# Nanobody mutations against ribosomal protein uL24

The binder covers a surface made of a loop rich in arginine and lysine and an adjoining, largely hydrophobic patch of β-strands. This surface belongs to large ribosomal subunit protein uL24 from an unclassified Candidatus Hydrogenedentes, and the binder is a 116-residue nanobody.

Target sequence: MYIRKKDIVVVTRGRYKGRRGRVLEVYTKKNTLLVEGVNIRKHHTKPGRKSQSGGIIEREAPIHISNVMGWCANVNAPSKILMKKLSDGSRVRIWKVTGETVD

Starting nanobody: EVQLVESGGGLVQAGGSLRLSCAASGSIRSIAFIGWYRQAPGKQRVVVASITSLGIINYSNSVKGRFTISRDNAKNTVYLQMNSLKPEDTAVYYCWLLDDGRNYYWGQGTQVTVSS

Predicted structure:
């Protein structure tokens, strides 16, 4: 599960199955992420110094990382992301489906 | 266990049409994606159409507007209607399924040949 901020992912489980979006945030301790346009929830805001009235805003709420996969645009499909150790000892992420590096 | 069986391939003239069918059996209630990919000799496979269990459809740019994916849930069957076929559509077409446990399944493939 080597998903990082700014990766494109697709939801593979739950009510948002099939939705694609960019990862906005990764919460490694809880194994959750924010995915742009997915799991939008309403929040009531309180009046503040810049606004005399509260309101309702919609923001992404976390989803569990097990509900998503990376989206490999080259094959137009979900793929697992694997870590590959290079000969110089460095590590790169690769798409399981193609063996190519993740951007 | 999921098993997929394709049919409907064949030889067709450019501009013609074919309809592929994929019959799915086994524990298919856990579908994340089902659809079609194709592979021509020496080329990387590309998913040309997919549909989720919730009806979200995706097409590759090369087939959009010409191919239509559909499902018959009562028969556990997915279809690919291929219109306005071009020689570059020549490939083996495979039915493909990803379940929500990240397991891929695919069929044996059906040859589509489009002559100019």
């Amino acid at each position: 599960m080597y998903i990082r901020k700014k990766d494109i992912v697709v939801v593979t489980r739950g009510r948002y199955k099939g939705r694609r979006g960019r990862v906005l945030e990764v919460y490694t301790k809880k194994n959750t992420l924010l995915v742009e346009g997915v799991n939008i929830r309403k929040h009531h805001t309180k009046p503040g110094r810049k606004s005399q009235s509260g309101g309702i805003i919609e923001r992404e709420a976390p989803i569990h990382i097990s509900n998503v996969m990376g989206w490999c645009a080259n094959v137009n499909a979900p793929s697992k992301i694997l870590m590959k150790k290079l000969s110089d000892g460095s590590r790169v992420r690769i798409w399981k489906v193609t063996g190519e590096t993740v951007d | 266990e999921v098993q997929l069986v394709e049919s409907g391939g064949g030889l067709v003239q450019a501009g013609g049409s074919l309809r592929l069918s994929c019959a799915a059996s086994g524990s298919i209630r856990s579908i994340a994606f089902i659809g079609w990919y194709r592979q021509a000799p020496g080329k990387q496979r590309v998913v040309v159409a997919s549909i989720t269990s919730l009806g979200i459809i995706n097409y590759s740019n090369s087939v959009k507007g010409r191919f239509t994916i559909s499902r018959d849930n009562a028969k556990n069957t997915v279809y690919l209607q291929m219109n306005s076929l071009k020689p570059e559509d020549t490939a083996v077409y495979y039915c493909w399924l990803l379940d929500d446990g990240r397991n891929y399944y695919w069929g044996q493939g059906t040859q589509v040949t489009v002559s100019s």

All structures and changes in binding here come from computation, not measurement. Numbering is sequential along each chain and follows no antibody scheme. Each variant is made from the incumbent, the best design so far, which is initially the starting nanobody.

## I56E + W96F

Ile56 in CDR2 rests on target Gly18, and Trp96 in CDR3 grazes target Pro78. In the I56E + W96F variant, the predicted bond with the target is far weaker than in the incumbent. No reliable pose emerges, so the cost of the new charge cannot be separated from that of the smaller ring.

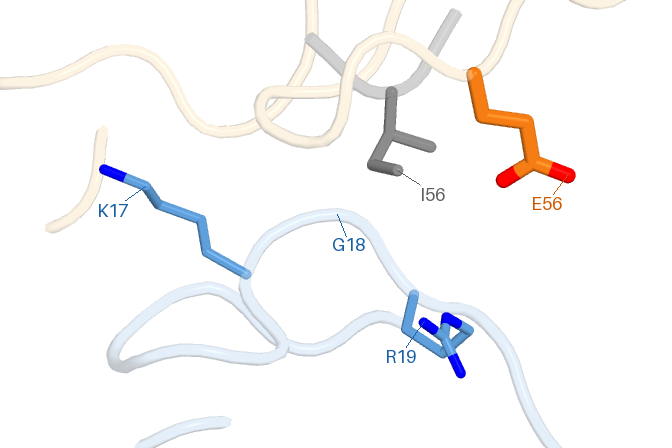
I56E near target Lys17, Gly18 and Arg19, with the old side chain in gray, the new one in orange and target residues in blue. Each close-up shows one of several predicted models, with close polar atoms joined by dashes; the description keeps to bonds found in a majority of the models.

## I31L

Ile31 in CDR1 makes a backbone hydrogen bond to target Lys17. As a result of I31L, much predicted affinity is lost. The binder's placement becomes uncertain. Leucine offers the same backbone groups, so isoleucine's β-branching may matter for loop shape.

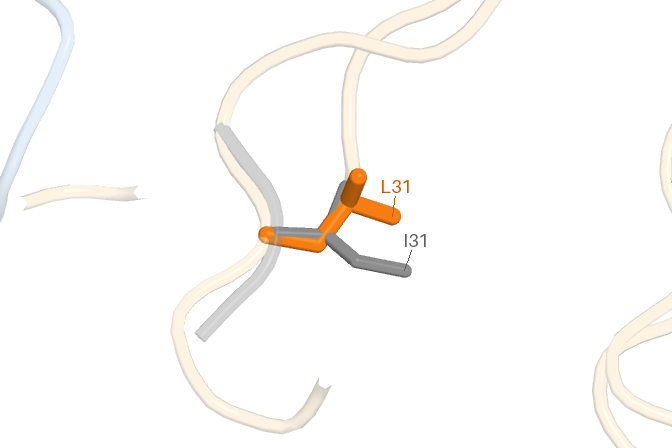
I31L, with no target residue close enough to be drawn.

## L54F + L98F

Leu54 in CDR2 lies against target Arg15 and Lys17, and Leu98 in CDR3 against target Met69 and Pro78. Our model suggests that L54F + L98F severely hinders recognition of the target. There is no dependable complex to inspect, but either ring could be too bulky for its site.

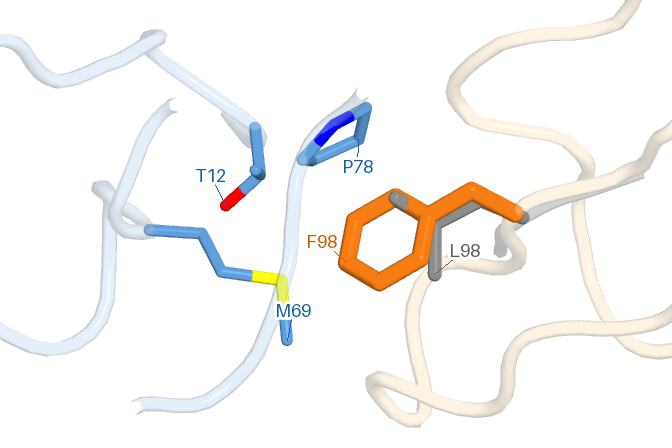
L98F beside target Thr12, Met69 and Pro78.

## A32G + T52S

Ala32 in CDR1 touches target Thr12, and Thr52 in CDR2 touches target Lys17. Adding A32G + T52S to the binder should make binding much weaker. The variant is not docked with confidence. Each mutation removes a methyl group, which may cost packing, and glycine could also loosen CDR1.

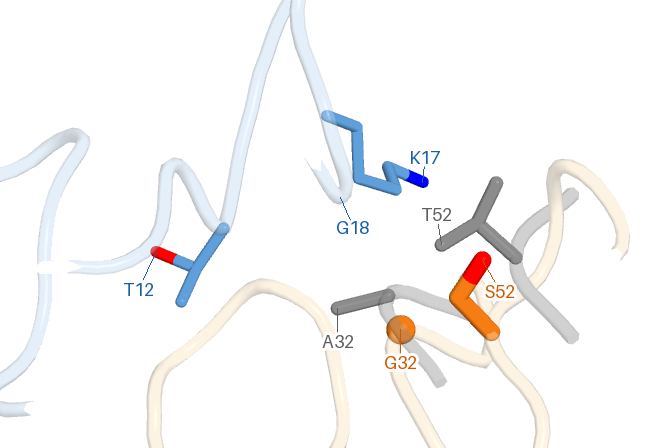
A32G and T52S with target Thr12, Lys17 and Gly18.

## Y104M

Tyr104 in CDR3 hydrogen-bonds to the backbone of target Pro78. Against the target, the Y104M form is predicted to perform far worse than the incumbent. Its contacts are unresolved, but methionine lacks both the ring and the hydroxyl, and either loss could matter.

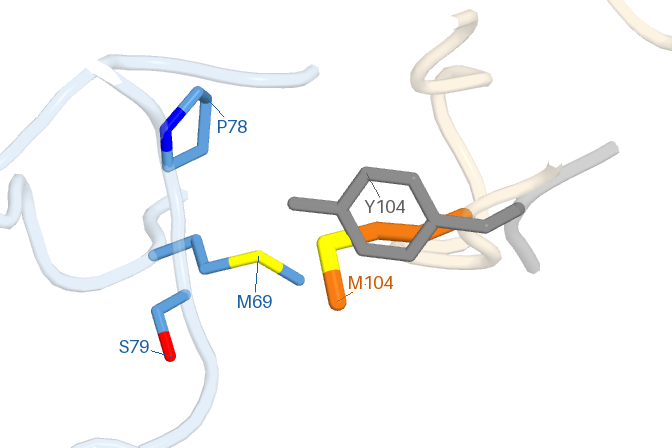
Y104M near target Met69, Pro78 and Ser79.

## A32N

Ala32 sets its methyl group against target Thr12. In the A32N variant, the modelled association is far weaker than in the incumbent. No trustworthy pose is found, perhaps because this spot has little room for a larger, polar amide.

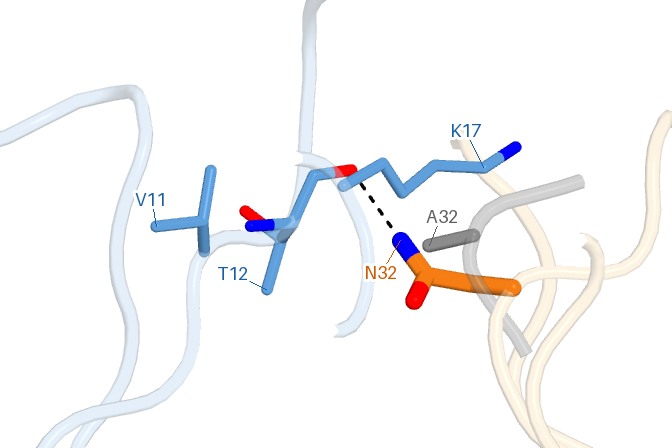
A32N among target Val11, Thr12 and Lys17.

## N58Y

Asn58 in CDR2 hydrogen-bonds to target Arg20 and Asn76. As a result of N58Y, computed affinity drops steeply. The binding geometry is left in doubt, though a long aromatic side chain probably cannot reproduce the bonds of a compact amide.

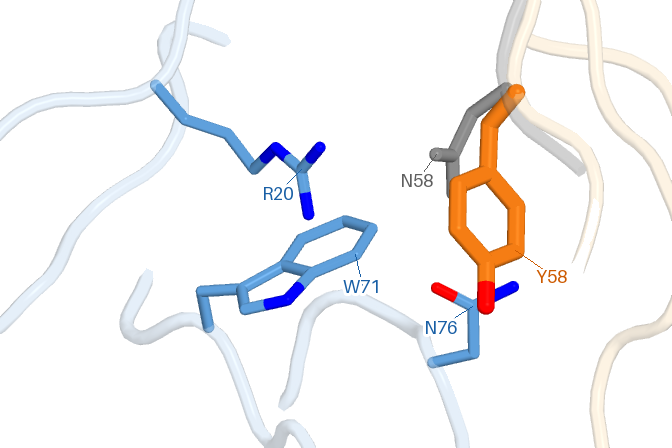
N58Y, laid onto the earlier design's pose, with target Arg20, Trp71 and Asn76.

## L54D + D100E

Leu54 leans on target Arg15 and Lys17, while Asp100 in CDR3 leans on target Arg13. Our model suggests that L54D + D100E hinders recognition. Without a credible pose, the contacts cannot say whether the cause is the acid replacing leucine, the longer acid in CDR3, or both.

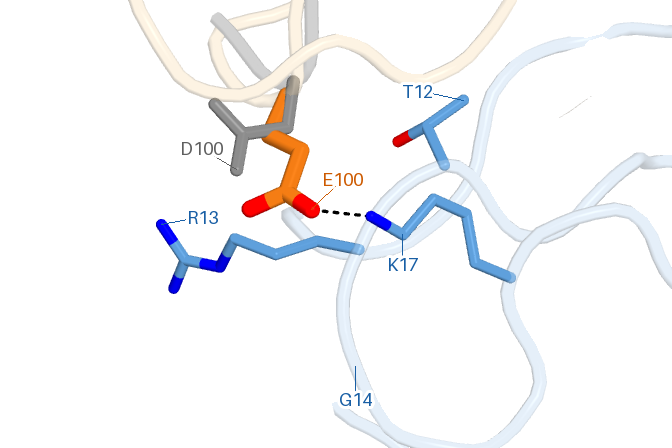
D100E, one mutation of the pair, with target Thr12, Arg13, Gly14 and Lys17.

## Y104F

Y104F removes only the hydroxyl from Tyr104, the residue that bonds to the backbone of target Pro78. This mutation should make binding much weaker. The model settles on no convincing arrangement. Because the ring is retained, the result suggests that the hydroxyl is important to tyrosine's role.

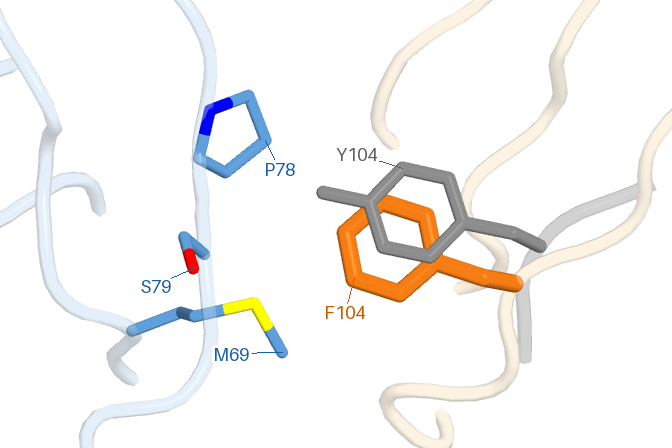
Y104F near target Met69, Pro78 and Ser79.

## D100E

Asp100, which lies against target Arg13, gains a methylene group. The D100E form is predicted to perform better than the incumbent and takes its place. Binder Glu100 still contacts target Arg13, adds a backbone hydrogen bond to it, and reaches target Lys17 with packing and a salt bridge. The charge is unchanged, so reach is the likely reason. This also points to L54D as the liability in L54D + D100E.

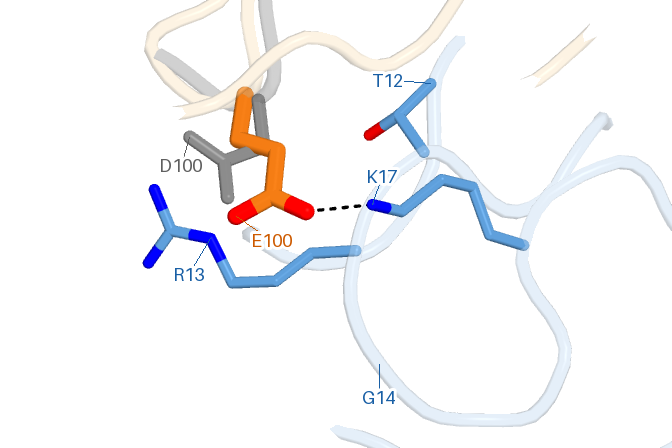
D100E with target Thr12, Arg13, Gly14 and Lys17.

## L54M

With D100E carried forward, Leu54 still covers target Arg15 and Lys17. In the L54M variant, the computed bond with the target is far weaker than in the incumbent. Met54 only brushes target Lys17. Hydrophobicity alone seems insufficient, and leucine's branched shape may fit these side chains better.

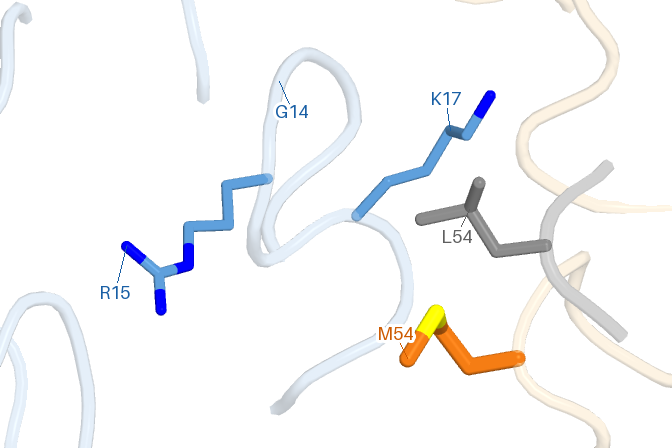
L54M beside target Gly14, Arg15 and Lys17.

## E100Q

Binder Glu100 engages target Arg13 and forms a salt bridge with target Lys17. As a result of E100Q, a great deal of predicted affinity is lost. No pose can be assigned with confidence. Glutamine has similar length but no charge, suggesting that reach pays off here when it delivers a carboxylate.

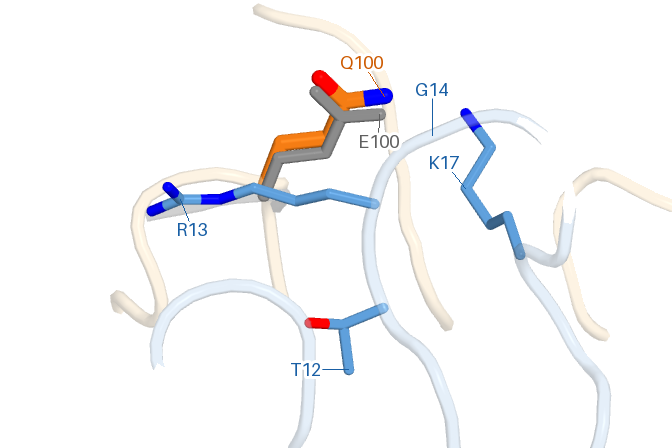
E100Q with target Thr12, Arg13, Gly14 and Lys17.

## F33Q

Phe33 in CDR1 sits on target Val10 and Pro78. Our model suggests that F33Q greatly hinders recognition. The new contacts are too uncertain to read, but a polar amide is probably a poor substitute for a ring on this nonpolar surface.

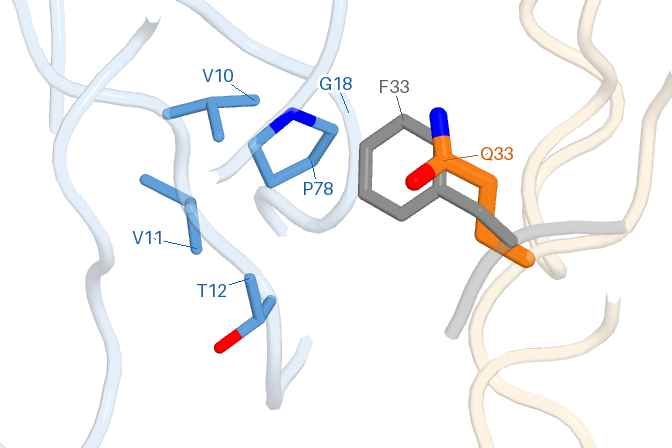
F33Q, laid onto the earlier design's pose, with target Val10, Val11, Thr12, Gly18 and Pro78.

## L54D + R102T

Leu54 contacts target Arg15 and Lys17. Arg102 in CDR3 hydrogen-bonds to the target backbone at Ile65, Ser66 and Val68, and presses against target Ser66, Met69 and Lys80. Adding L54D + R102T should make binding much weaker.

Asp54 only skims target Gly14 and Lys17. Thr102 keeps contact with target Met69 and hydrogen-bonds to target Lys80, but loses the backbone bonds. Both sites give up contacts, so either could be responsible.

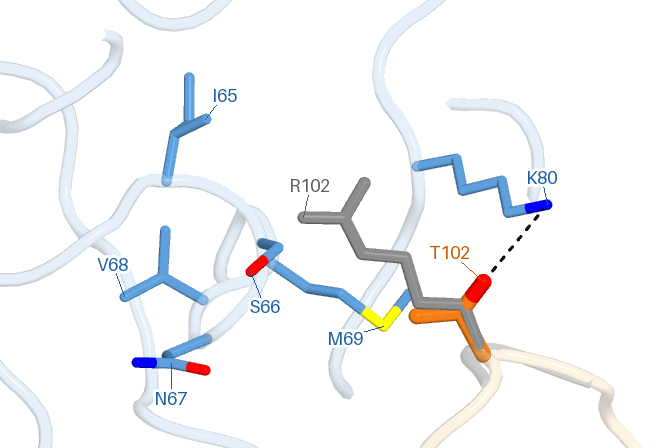
R102T with target Ile65, Ser66, Asn67, Val68, Met69 and Lys80.

## I56V + Y104W

Ile56 touches target Gly18, and Tyr104 bonds to the backbone of target Pro78. The I56V + Y104W form is predicted to perform about on a par with the incumbent, which stays. Val56 retains the Gly18 contact, while Trp104 lies against target Pro78. The broad indole may make up for the lost hydrogen bond as phenylalanine and methionine apparently cannot, though the paired mutations could also offset each other.

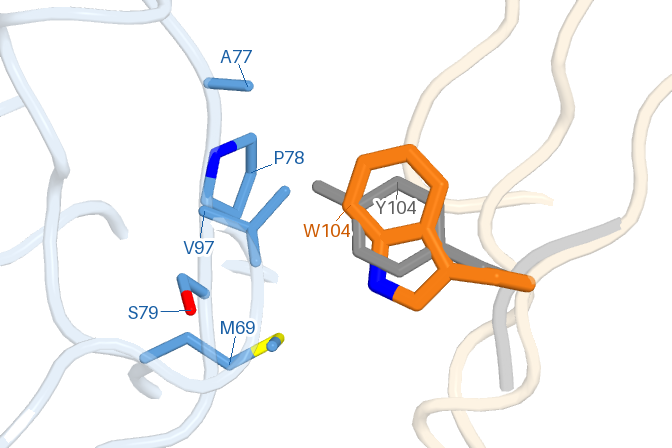
Y104W with target Met69, Ala77, Pro78, Ser79 and Val97.

## S53Q + L54D

In CDR2, Ser53 hydrogen-bonds to target Lys17, and Leu54 rests on that lysine and target Arg15. In the S53Q + L54D variant, binding is expected to be far weaker than in the incumbent. The complex is poorly defined. The result fits the other L54D variants, although glutamine may add its own cost.

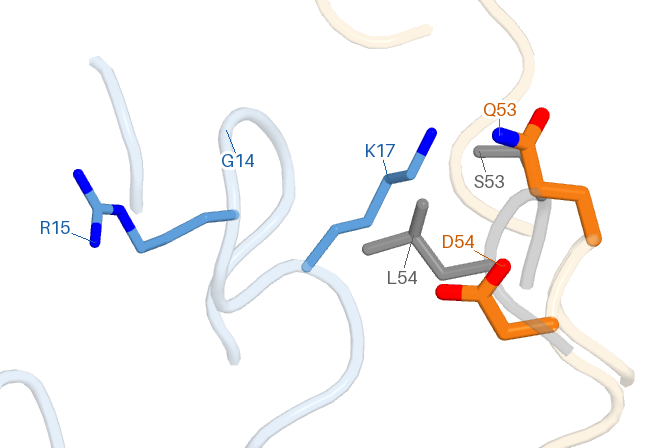
S53Q and L54D beside target Gly14, Arg15 and Lys17.

## S53E

S53E puts an acid in place of the serine that bonds to target Lys17. As a result, predicted affinity falls. Glu53 does form a salt bridge with that lysine, but the binder's framework Gln44 loses a hydrogen bond to target Glu100. The bridge may add little because the lysine already has an acidic partner in the incumbent, and the distant loss could reflect a shift in the binder's position.

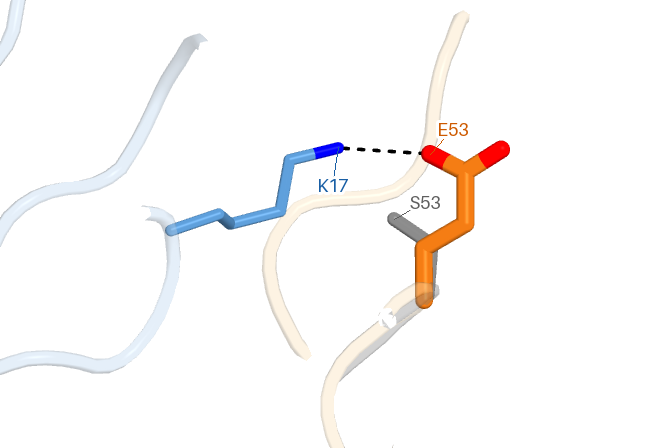
S53E with target Lys17.

## G101D + R102H

In CDR3, Gly101 scarcely reaches target Arg13. Arg102 bonds to the target backbone at Ile65, Ser66 and Val68 and also touches target Met69 and Lys80. Our model suggests that G101D + R102H enhances recognition, and this variant becomes the incumbent.

Asp101 forms a salt bridge with target Arg13. His102 fits against target Thr12 and Met69 and hydrogen-bonds to Thr12 and the backbone of target Ser66. Binder Phe33 also regains a starting contact with target Gly18. A more acidic CDR3 plausibly suits this basic surface, but neither mutation is tested alone.

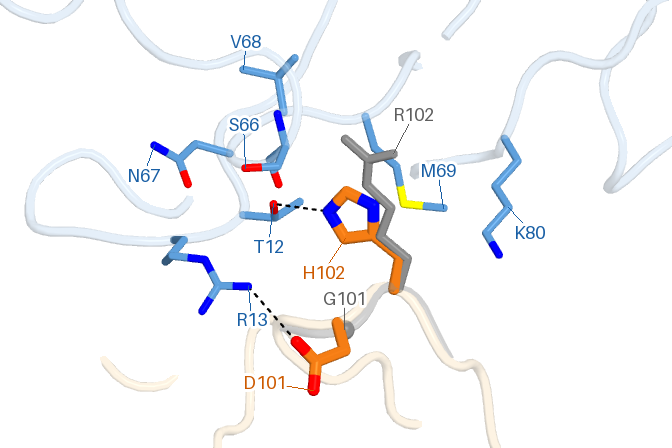
G101D and R102H with target Thr12, Arg13, Ser66, Asn67, Val68, Met69 and Lys80.

## D100E + G101D + R102H

The best design overall carries these three mutations. It is predicted to bind far better than the starting nanobody, with moderate confidence in the modelled interface.

Final sequence: EVQLVESGGGLVQAGGSLRLSCAASGSIRSIAFIGWYRQAPGKQRVVVASITSLGIINYSNSVKGRFTISRDNAKNTVYLQMNSLKPEDTAVYYCWLLDEDHNYYWGQGTQVTVSS

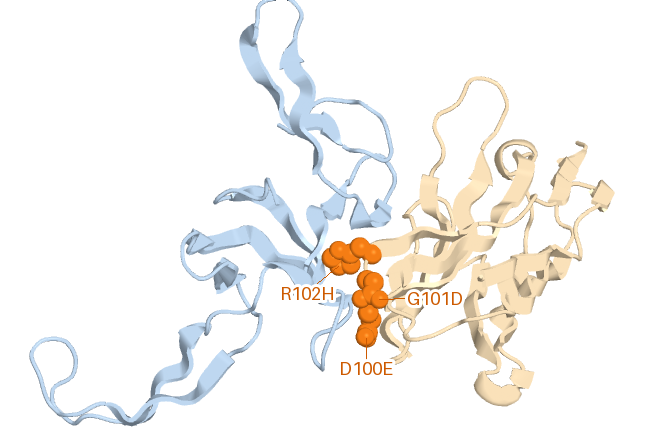
The whole final complex, with the target in pale blue, the binder in pale orange and side chains that differ from the start as orange spheres.

The predictions favor an acidic CDR3 facing target Arg13 and Lys17. The clearest case is binder Glu100, where both length and charge appear to count, while Asp101 and His102 are supported only as a pair. On the target's Val10, Met69 and Pro78 patch, the favored design keeps the binder's hydrophobic Phe33 and Leu98, along with hydrogen-bonding Tyr104. Tryptophan is tolerated at 104 alongside I56V.

Elsewhere in the binder, the predictions favor branched Ile31 and Leu54, small Ala32, and compact polar residues at 52, 53 and 58. Framework Gln44 and Val47 also contact the target but are untested. The computed results argue against swapping Phe33 for a polar residue, or Tyr104 for phenylalanine or methionine. They also argue against acids at 53 or 54, even though positive target residues lie close by.